# A minibinder for the pilus assembly protein PilP

The target is the pilus assembly protein PilP from Rhodobacterales, possibly just one domain of it.

Target sequence: MSKADKTTPPTAQTQSAATLTDKLPLNGVTLLGTVVAGQASRALIRMSNGRVQQVHLGDRLGDATIAAIEPGLIHMVRNGEAQRLAMP

Starting minibinder: MSEEEREIVEAMREMIREVLEELRKEGYTIEGEVPSFRVRNGEYEPENPPNIIPPPGKPPVPMNFKGMRRQQ

Predicted starting complex, target first:
Amino acid sequence: MSKADKTTPPTAQTQSAATLTDKLPLNGVTLLGTVVAGQASRALIRMSNGRVQQVHLGDRLGDATIAAIEPGLIHMVRNGEAQRLAMP
Amino acid sequence: MSEEEREIVEAMREMIREVLEELRKEGYTIEGEVPSFRVRNGEYEPENPPNIIPPPGKPPVPMNFKGMRRQQ
Repeated sequence: MSKADKTTPPTAQTQSAATLTDKLPLNGVTLLGTVVAGQASRALIRMSNGRVQQVHLGDRLGDATIAAIEPGLIHMVRNGEAQRLAMP
Repeated sequence: MSEEEREIVEAMREMIREVLEELRKEGYTIEGEVPSFRVRNGEYEPENPPNIIPPPGKPPVPMNFKGMRRQQ
């Protein structure tokens, strides 16, 4: 008379999925101006620390990448989501 | 013009200078200079923008400049 009792429910220490939402707004970043000139297009940005910085198509701004530059507006992609930054 | 506004205008002109240099490296001819800006209808507007002349085989580049609006 043999019994094999092998039913053991798996018990694992399960961690929650990431708790941080990675869609941070671009707080403190201000679009100061744009120059639209095809592939040479650039934008002027004031960063949260007060520093003024130029960006070009394809540049990184924080976690975002500059995808398009239009008069007074830039389009960025962060984690596959489009974001827009317009002149105030 | 405030000190902040002057800083922004100068940064805009430097950015335009670099755009024109990039176009020149790609074979475009630049006639004119980096524009100055004036206020018109509450907006900064370029004066006497340069002409961008394409080399053979390249398309014209429509160019637009936008600067920070001046508040009343």

Every complex described here is a predicted structure, and every effect on binding is computed rather than measured.

## The first helix

How does predicted affinity change when we replace V with A at position 19 of the binder? It holds steady. V19, in the first helix, rests against the target's V35, A40 and R42. The smaller alanine reaches only A40, and binder K66 loses touch with target G72. The extra packing that valine provides seems to count for little here. The starting sequence remains our working design.

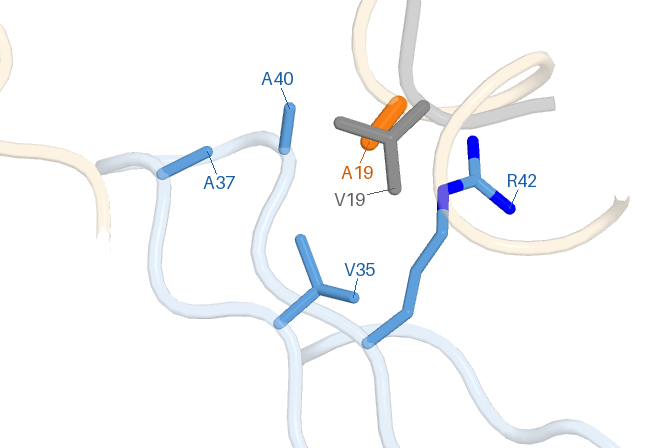
V to A at position 19 beside target V35, A37, A40 and R42, with the old side chain in gray, the new one in orange and the target's residues in blue. These views use one predicted model apiece and draw its polar contacts as dashes; some don't hold up in repeat predictions, and the text doesn't count them.

What is the predicted effect on binding of A to I at position 11? Strongly positive. Alanine touches only the target's L44, whereas isoleucine spans L44 and V52. The binder also settles into a different pose. Its I8 reaches V52, its M12 trades G33 for L32, and its P62 forms a backbone hydrogen bond with V36, while its M15 and I16 leave V35. A larger nonpolar side chain probably covers this hydrophobic patch more fully, though the repositioning may contribute too. This mutant becomes the working design.

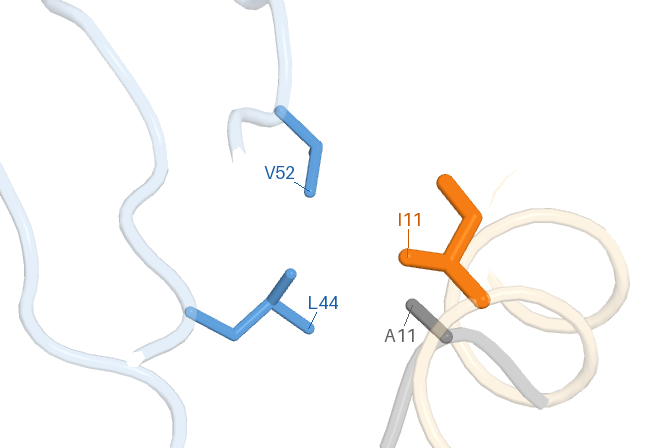
A to I at position 11, with target L44 and V52.

Where does L to M at position 23 land relative to the working design? Far below it in predicted affinity. Leucine only grazes the target's A37, and methionine only grazes A37 and A40, so the local contacts explain little. The pose moves, however. Binder I8 leaves target V52, M12 leaves L32, and the backbone bond to V36 passes from binder P62 to N64. These changes undo part of the arrangement that came with I11, which may account for the drop. We keep L23.

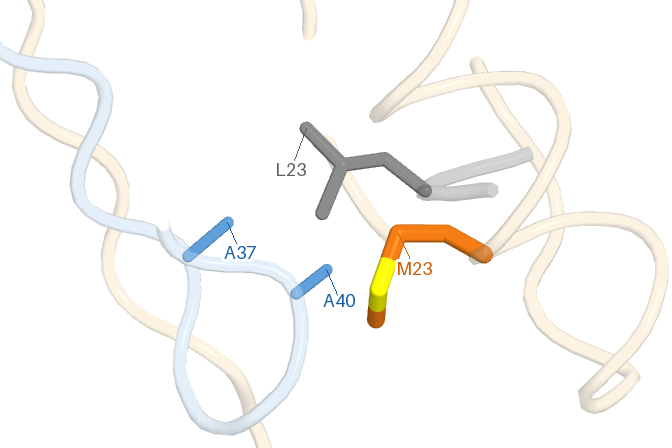
L to M at position 23, with target A37 and A40.

## The strand and the helix around target V35

Gain, loss or no change from M to A at position 63? A large predicted loss. M63 belongs to the binder strand that pairs with the target's backbone, and its side chain lies against target V35. Alanine gives up that contact and merely brushes V36. The binder shifts, again losing the contacts of its I8 with V52, M12 with L32 and P62 with V36. Methionine's long nonpolar chain may help hold the strand in place, and it stays.

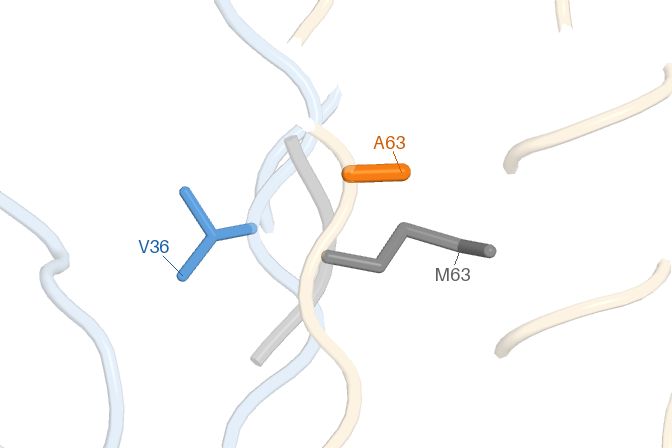
M to A at position 63, with target V36 and the old binder laid onto the new pose.

What happens to predicted affinity with Y in place of V at position 19? It falls steeply. In the working design, valine sits against the target's V35 and R42. With tyrosine, the prediction finds no reliable placement for the binder, so we have no new contacts to interpret. Since alanine was tolerated earlier, a reasonable inference is that this site accepts small side chains and lacks room for an aromatic ring. V19 stays.

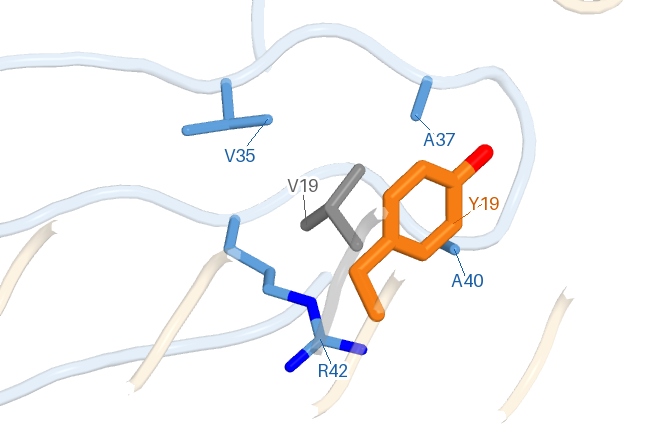
V to Y at position 19, with target V35, A37, A40 and R42.

What does M to S at position 15 do to modelled binding? Its effect is strongly negative. From the middle of the helix, methionine stretches across the target's R42, L44 and Q54. Serine reaches only Q54, although it makes a hydrogen bond there, as binder E18 now does too. Binder M12 also loses target L32, and binder K66 loses T30 and M87. Hydrogen bonds that water could equally supply are probably poor compensation for a broad patch of packing. We retain M15.

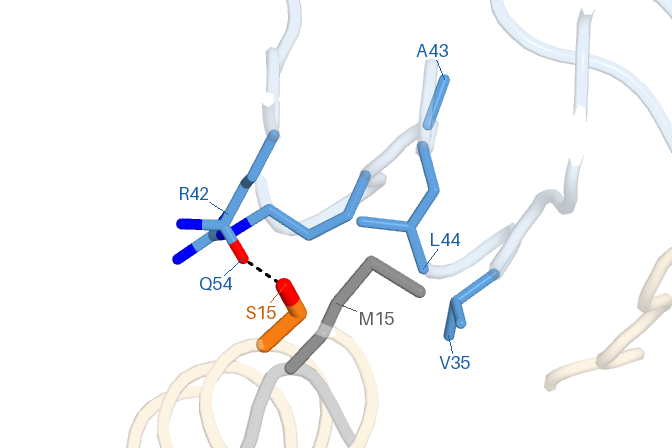
M to S at position 15, with target V35, R42, A43, L44 and Q54.

## Around target L32 and P71

Where does the mutant with K to I at position 66 stand against the working design? Far below it, by prediction. K66 lies in the loop just after the binder's strand, touching target T30, L32 and M87 and making a backbone hydrogen bond with L32. Isoleucine bonds with T34 instead and contacts P71 and M87. Binder N64 takes over the bond to V36, so the strand has slid along its partner, and the helix loses contacts with V52 and L32. Isoleucine branches right next to the backbone, a shape that may fit poorly beside L32. The lysine stays.

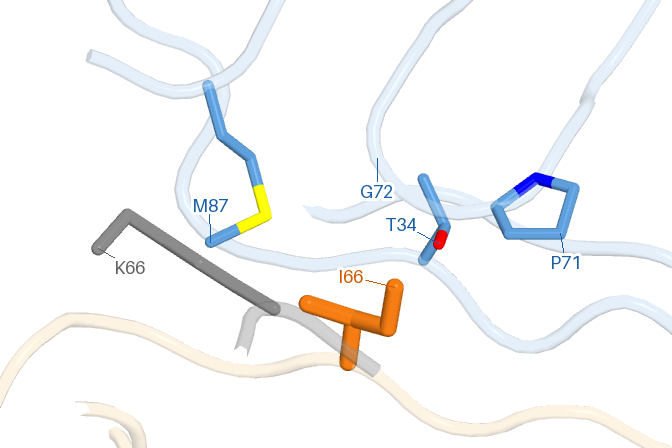
K to I at position 66, with target T34, P71, G72 and M87 and the old binder laid onto the new pose.

Is I to E at position 8 a gain, a loss or neither? The prediction is a heavy loss. I8, early in the helix, nestles against the target's L32 and V52. Glutamate still touches V52 and forms a salt bridge with R46, but it gives up L32, and binder E4 loses its own bridge to R46. One salt bridge has simply displaced another, apparently at the price of putting a charge on a hydrophobic patch. We keep I8.

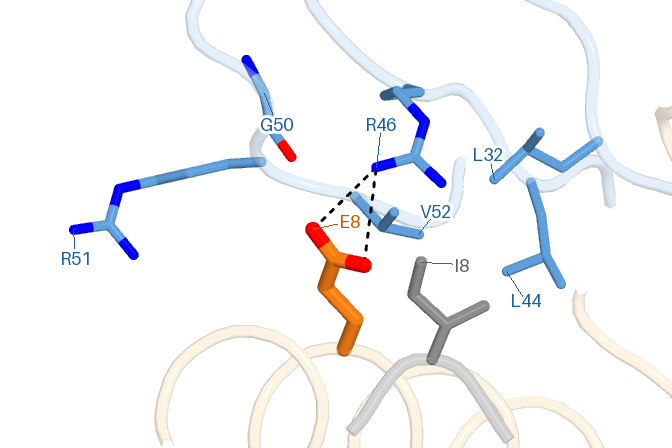
I to E at position 8, with target L32, L44, R46, G50, R51 and V52.

How does predicted affinity respond to M to I at position 12? It falls sharply. Methionine lies against both L32 and L44 of the target, while isoleucine makes only glancing contact with L44. The pose changes, binder I8 comes away from L32 and V52, and binder P62 loses its bond with V36. Both side chains are hydrophobic, so the likely difference is shape: methionine is longer, unbranched and more flexible. M12 remains.

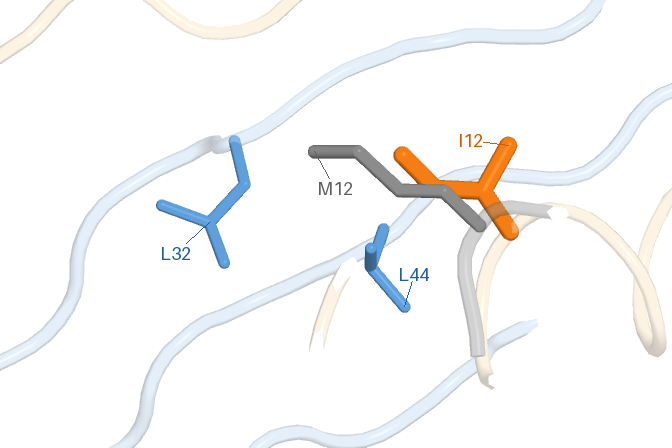
M to I at position 12, with target L32 and L44.

What is the computed effect of N to L at position 64? Strongly negative. N64, in the binder's strand, touches target P71 and makes a backbone hydrogen bond with T34. Leucine keeps the P71 contact, but its backbone pairs with V36. Binder F65 gains target V35, while binder I8 and M12 both lose L32 and K66 loses T30. Leucine has the same backbone groups as asparagine, so the harm is probably indirect, through the altered pairing and lost packing. We stay with N64.

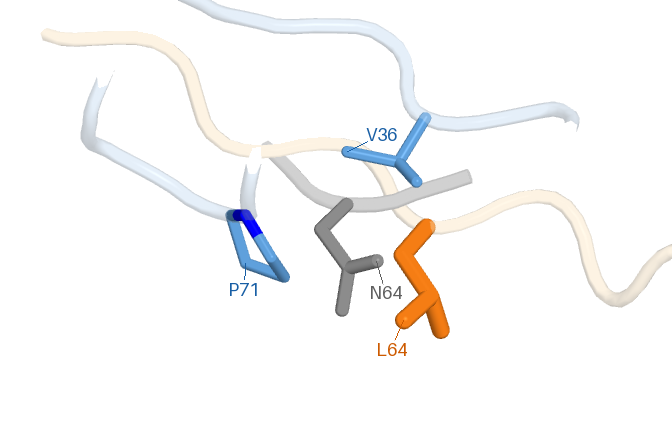
N to L at position 64, with target V36 and P71 and the old binder laid onto the new pose.

Where does N to E at position 64 leave us relative to the working design? Well below it, with a large drop in predicted affinity. Glutamate also keeps target P71 and switches its backbone bond from T34 to V36. The pose shifts, carrying binder K66 over to T34, P71 and G72, while binder I8 loses L32 and V52 and M12 loses L32. A charged and a nonpolar replacement give similar results, which points more to strand alignment than to charge. The working design is unchanged.

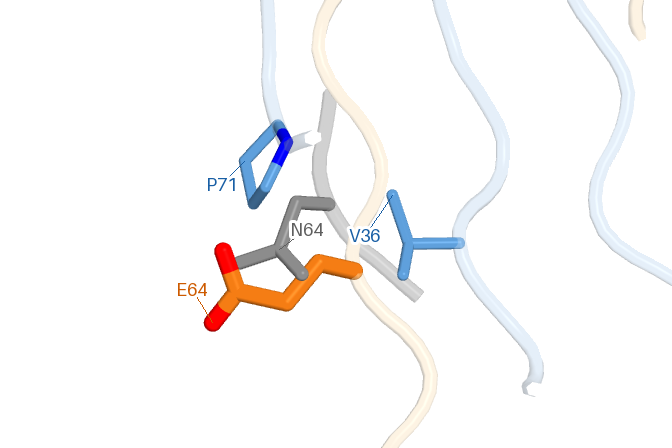
N to E at position 64, with target V36 and P71 and the old binder laid onto the new pose.

Do we gain, lose or break even with M to V at position 12? We lose heavily in the prediction. Valine keeps the target's L44 but no longer reaches L32. Binder I8 also loses L32, I11 loses L44, and N64 loses P71. Together with the isoleucine mutant, this suggests that side chains branched close to the backbone cannot bridge the two target leucines as methionine does. We keep M12.

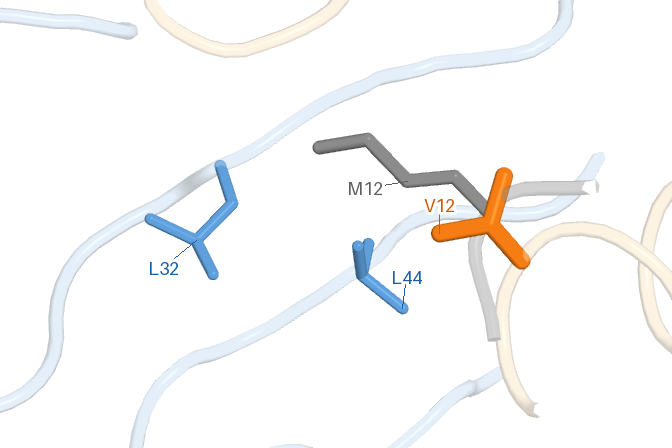
M to V at position 12, with target L32 and L44.

What change in predicted affinity follows from N to Y at position 64? It falls a long way. Tyrosine touches target V36 as well as P71, but its backbone bond also moves from T34 to V36. In the shifted pose, binder I16, E18 and V19 pick up V35, Q54 and A40 respectively, while I8 loses L32 and V52 and M12 loses L32. The added contacts seem unable to make up for the packing lost early in the helix. N64 stays.

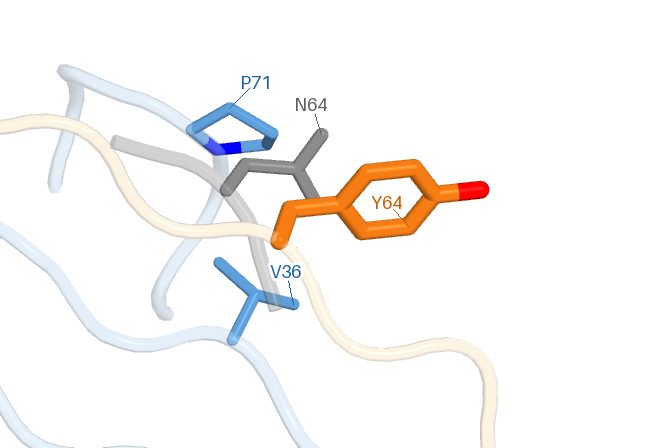
N to Y at position 64, with target V36 and P71.

## Along the strand and its following loop

What effect is P to R at position 62 expected to have on binding? A positive one. Proline, in the binder's strand, touches target V36 and P71 and makes a backbone hydrogen bond with V36. Arginine keeps that bond and the P71 contact, loses the packing against V36, and forms no salt bridge with the target. The contacts therefore do not explain the gain. Proline's ring constrains the backbone and often suits strands poorly, so removing it may help. This mutant, carrying I11 and R62, becomes the working design.

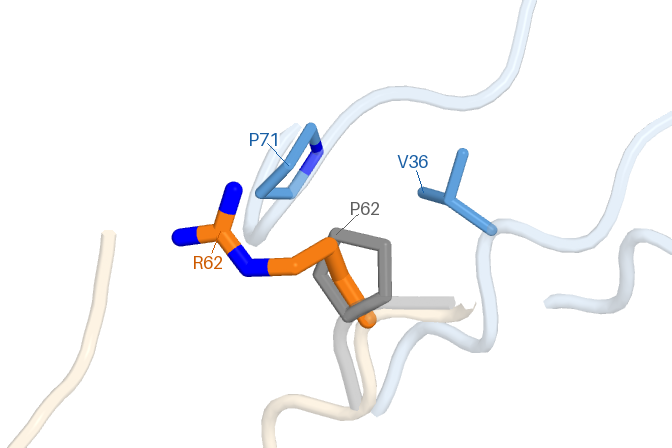
P to R at position 62, with target V36 and P71.

Where does K to L at position 66 land relative to this working design? On par with it in predicted affinity. Lysine here touches the target's T30, L32, M87 and P88. Leucine keeps only L32 and P88, but preserves the backbone bond with L32. The positive charge thus appears dispensable. Leucine branches farther from the backbone than isoleucine, which may explain their different results, although isoleucine was tried before R62 was present. With no advantage to the replacement, we keep K66.

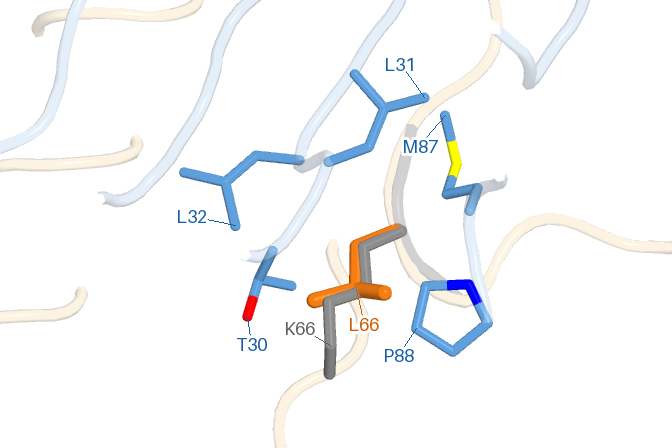
K to L at position 66, with target T30, L31, L32, M87 and P88.

Gain, loss or no change from K to W at position 66? A large computed loss. The backbone bond with target L32 survives, but of lysine's side-chain partners, tryptophan retains only M87. Binder R62 also loses target P71. The backbone bond alone seems insufficient: lysine and leucine both lay a side chain against L32, while tryptophan and isoleucine do not. The lysine remains.

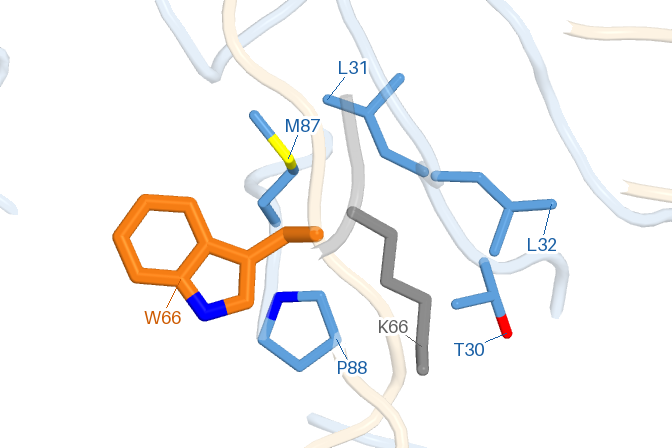
K to W at position 66, with target T30, L31, L32, M87 and P88.

Which way does predicted affinity move with F to N at position 65? Sharply down. F65, in the binder's strand, only skims the target's L32, G33 and M87. Asparagine contacts V35 in a shifted pose, where binder I11 loses V52, M12 loses L32, and R62 loses its backbone bond with V36. The aromatic ring may support the binder's own fold or the placement of its strand, a role that its faint target contacts would not reveal. We keep F65.

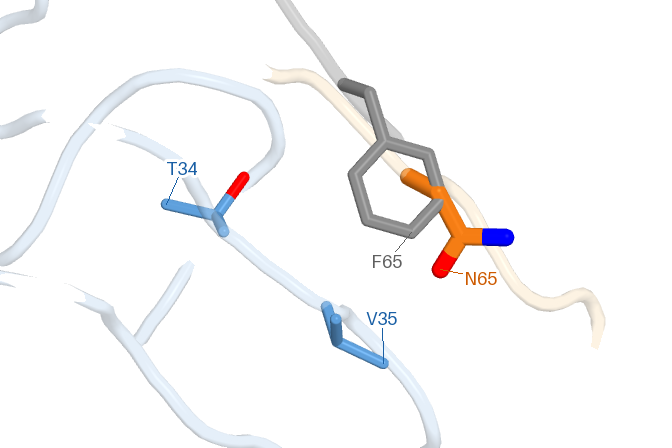
F to N at position 65, with target T34 and V35 and the old binder laid onto the new pose.

What is the predicted effect of N to L at position 64, with R62 present? Neutral. Leucine exchanges asparagine's contact with target P71 for one with M87, and keeps the backbone bond with T34. The same replacement was costly alongside P62, where that bond moved to V36. R62 may steady the strand's alignment, so that what position 64 tolerates depends on its neighbors. The working design keeps N64.

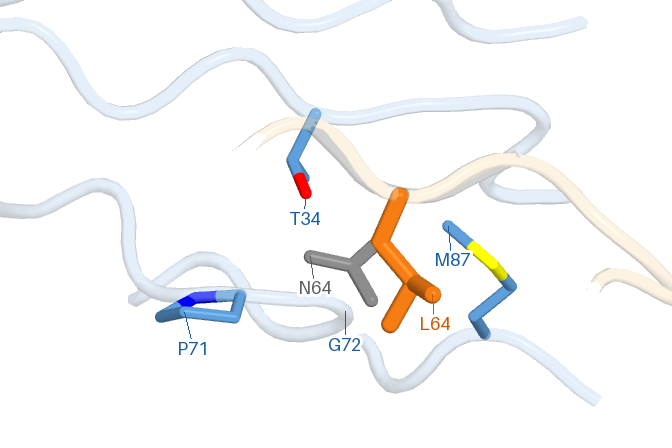
N to L at position 64, with target T34, P71, G72 and M87.

## The whole interface

The best design overall carries A to I at position 11 and P to R at position 62. Its predicted binding is far better than that of the starting design, and its interface is modelled with confidence.

Final sequence: MSEEEREIVEIMREMIREVLEELRKEGYTIEGEVPSFRVRNGEYEPENPPNIIPPPGKPPVRMNFKGMRRQQ

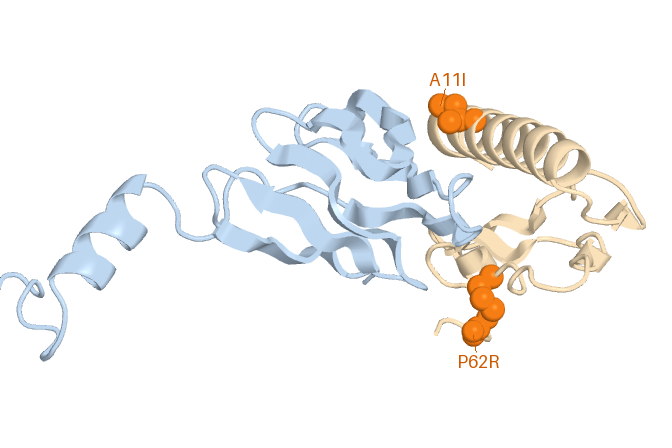
The final complex, with the target in pale blue, the binder in pale orange and the side chains that differ from the start as orange spheres.

So what does this target want from a binder? The predictions favor a hydrophobic helix face over the target's L32, L44 and V52: isoleucine at binder positions 8 and 11, and long, flexible methionine at 12 and 15. They disfavor a charge at 8, isoleucine or valine at 12, and a small polar residue at 15. Position 19 is best kept small, and leucine is preferred to methionine at 23. Around this face, binder E4 forms a salt bridge with target R46, and E18 and E22 with R42, though none of these glutamates was itself replaced.

The predictions also favor a strand and loop aligned so that binder positions 62, 64 and 66 make backbone bonds with target V36, T34 and L32 respectively. Arginine does better than proline at 62, and the large nonpolar M63 and F65 are worth keeping. Asparagine suits 64, with leucine tolerated alongside R62. Position 66 takes lysine or leucine, but not isoleucine or tryptophan. Above all, the predictions argue against replacements that slide the strand out of this alignment or pull the helix away from the target's L32 and V52.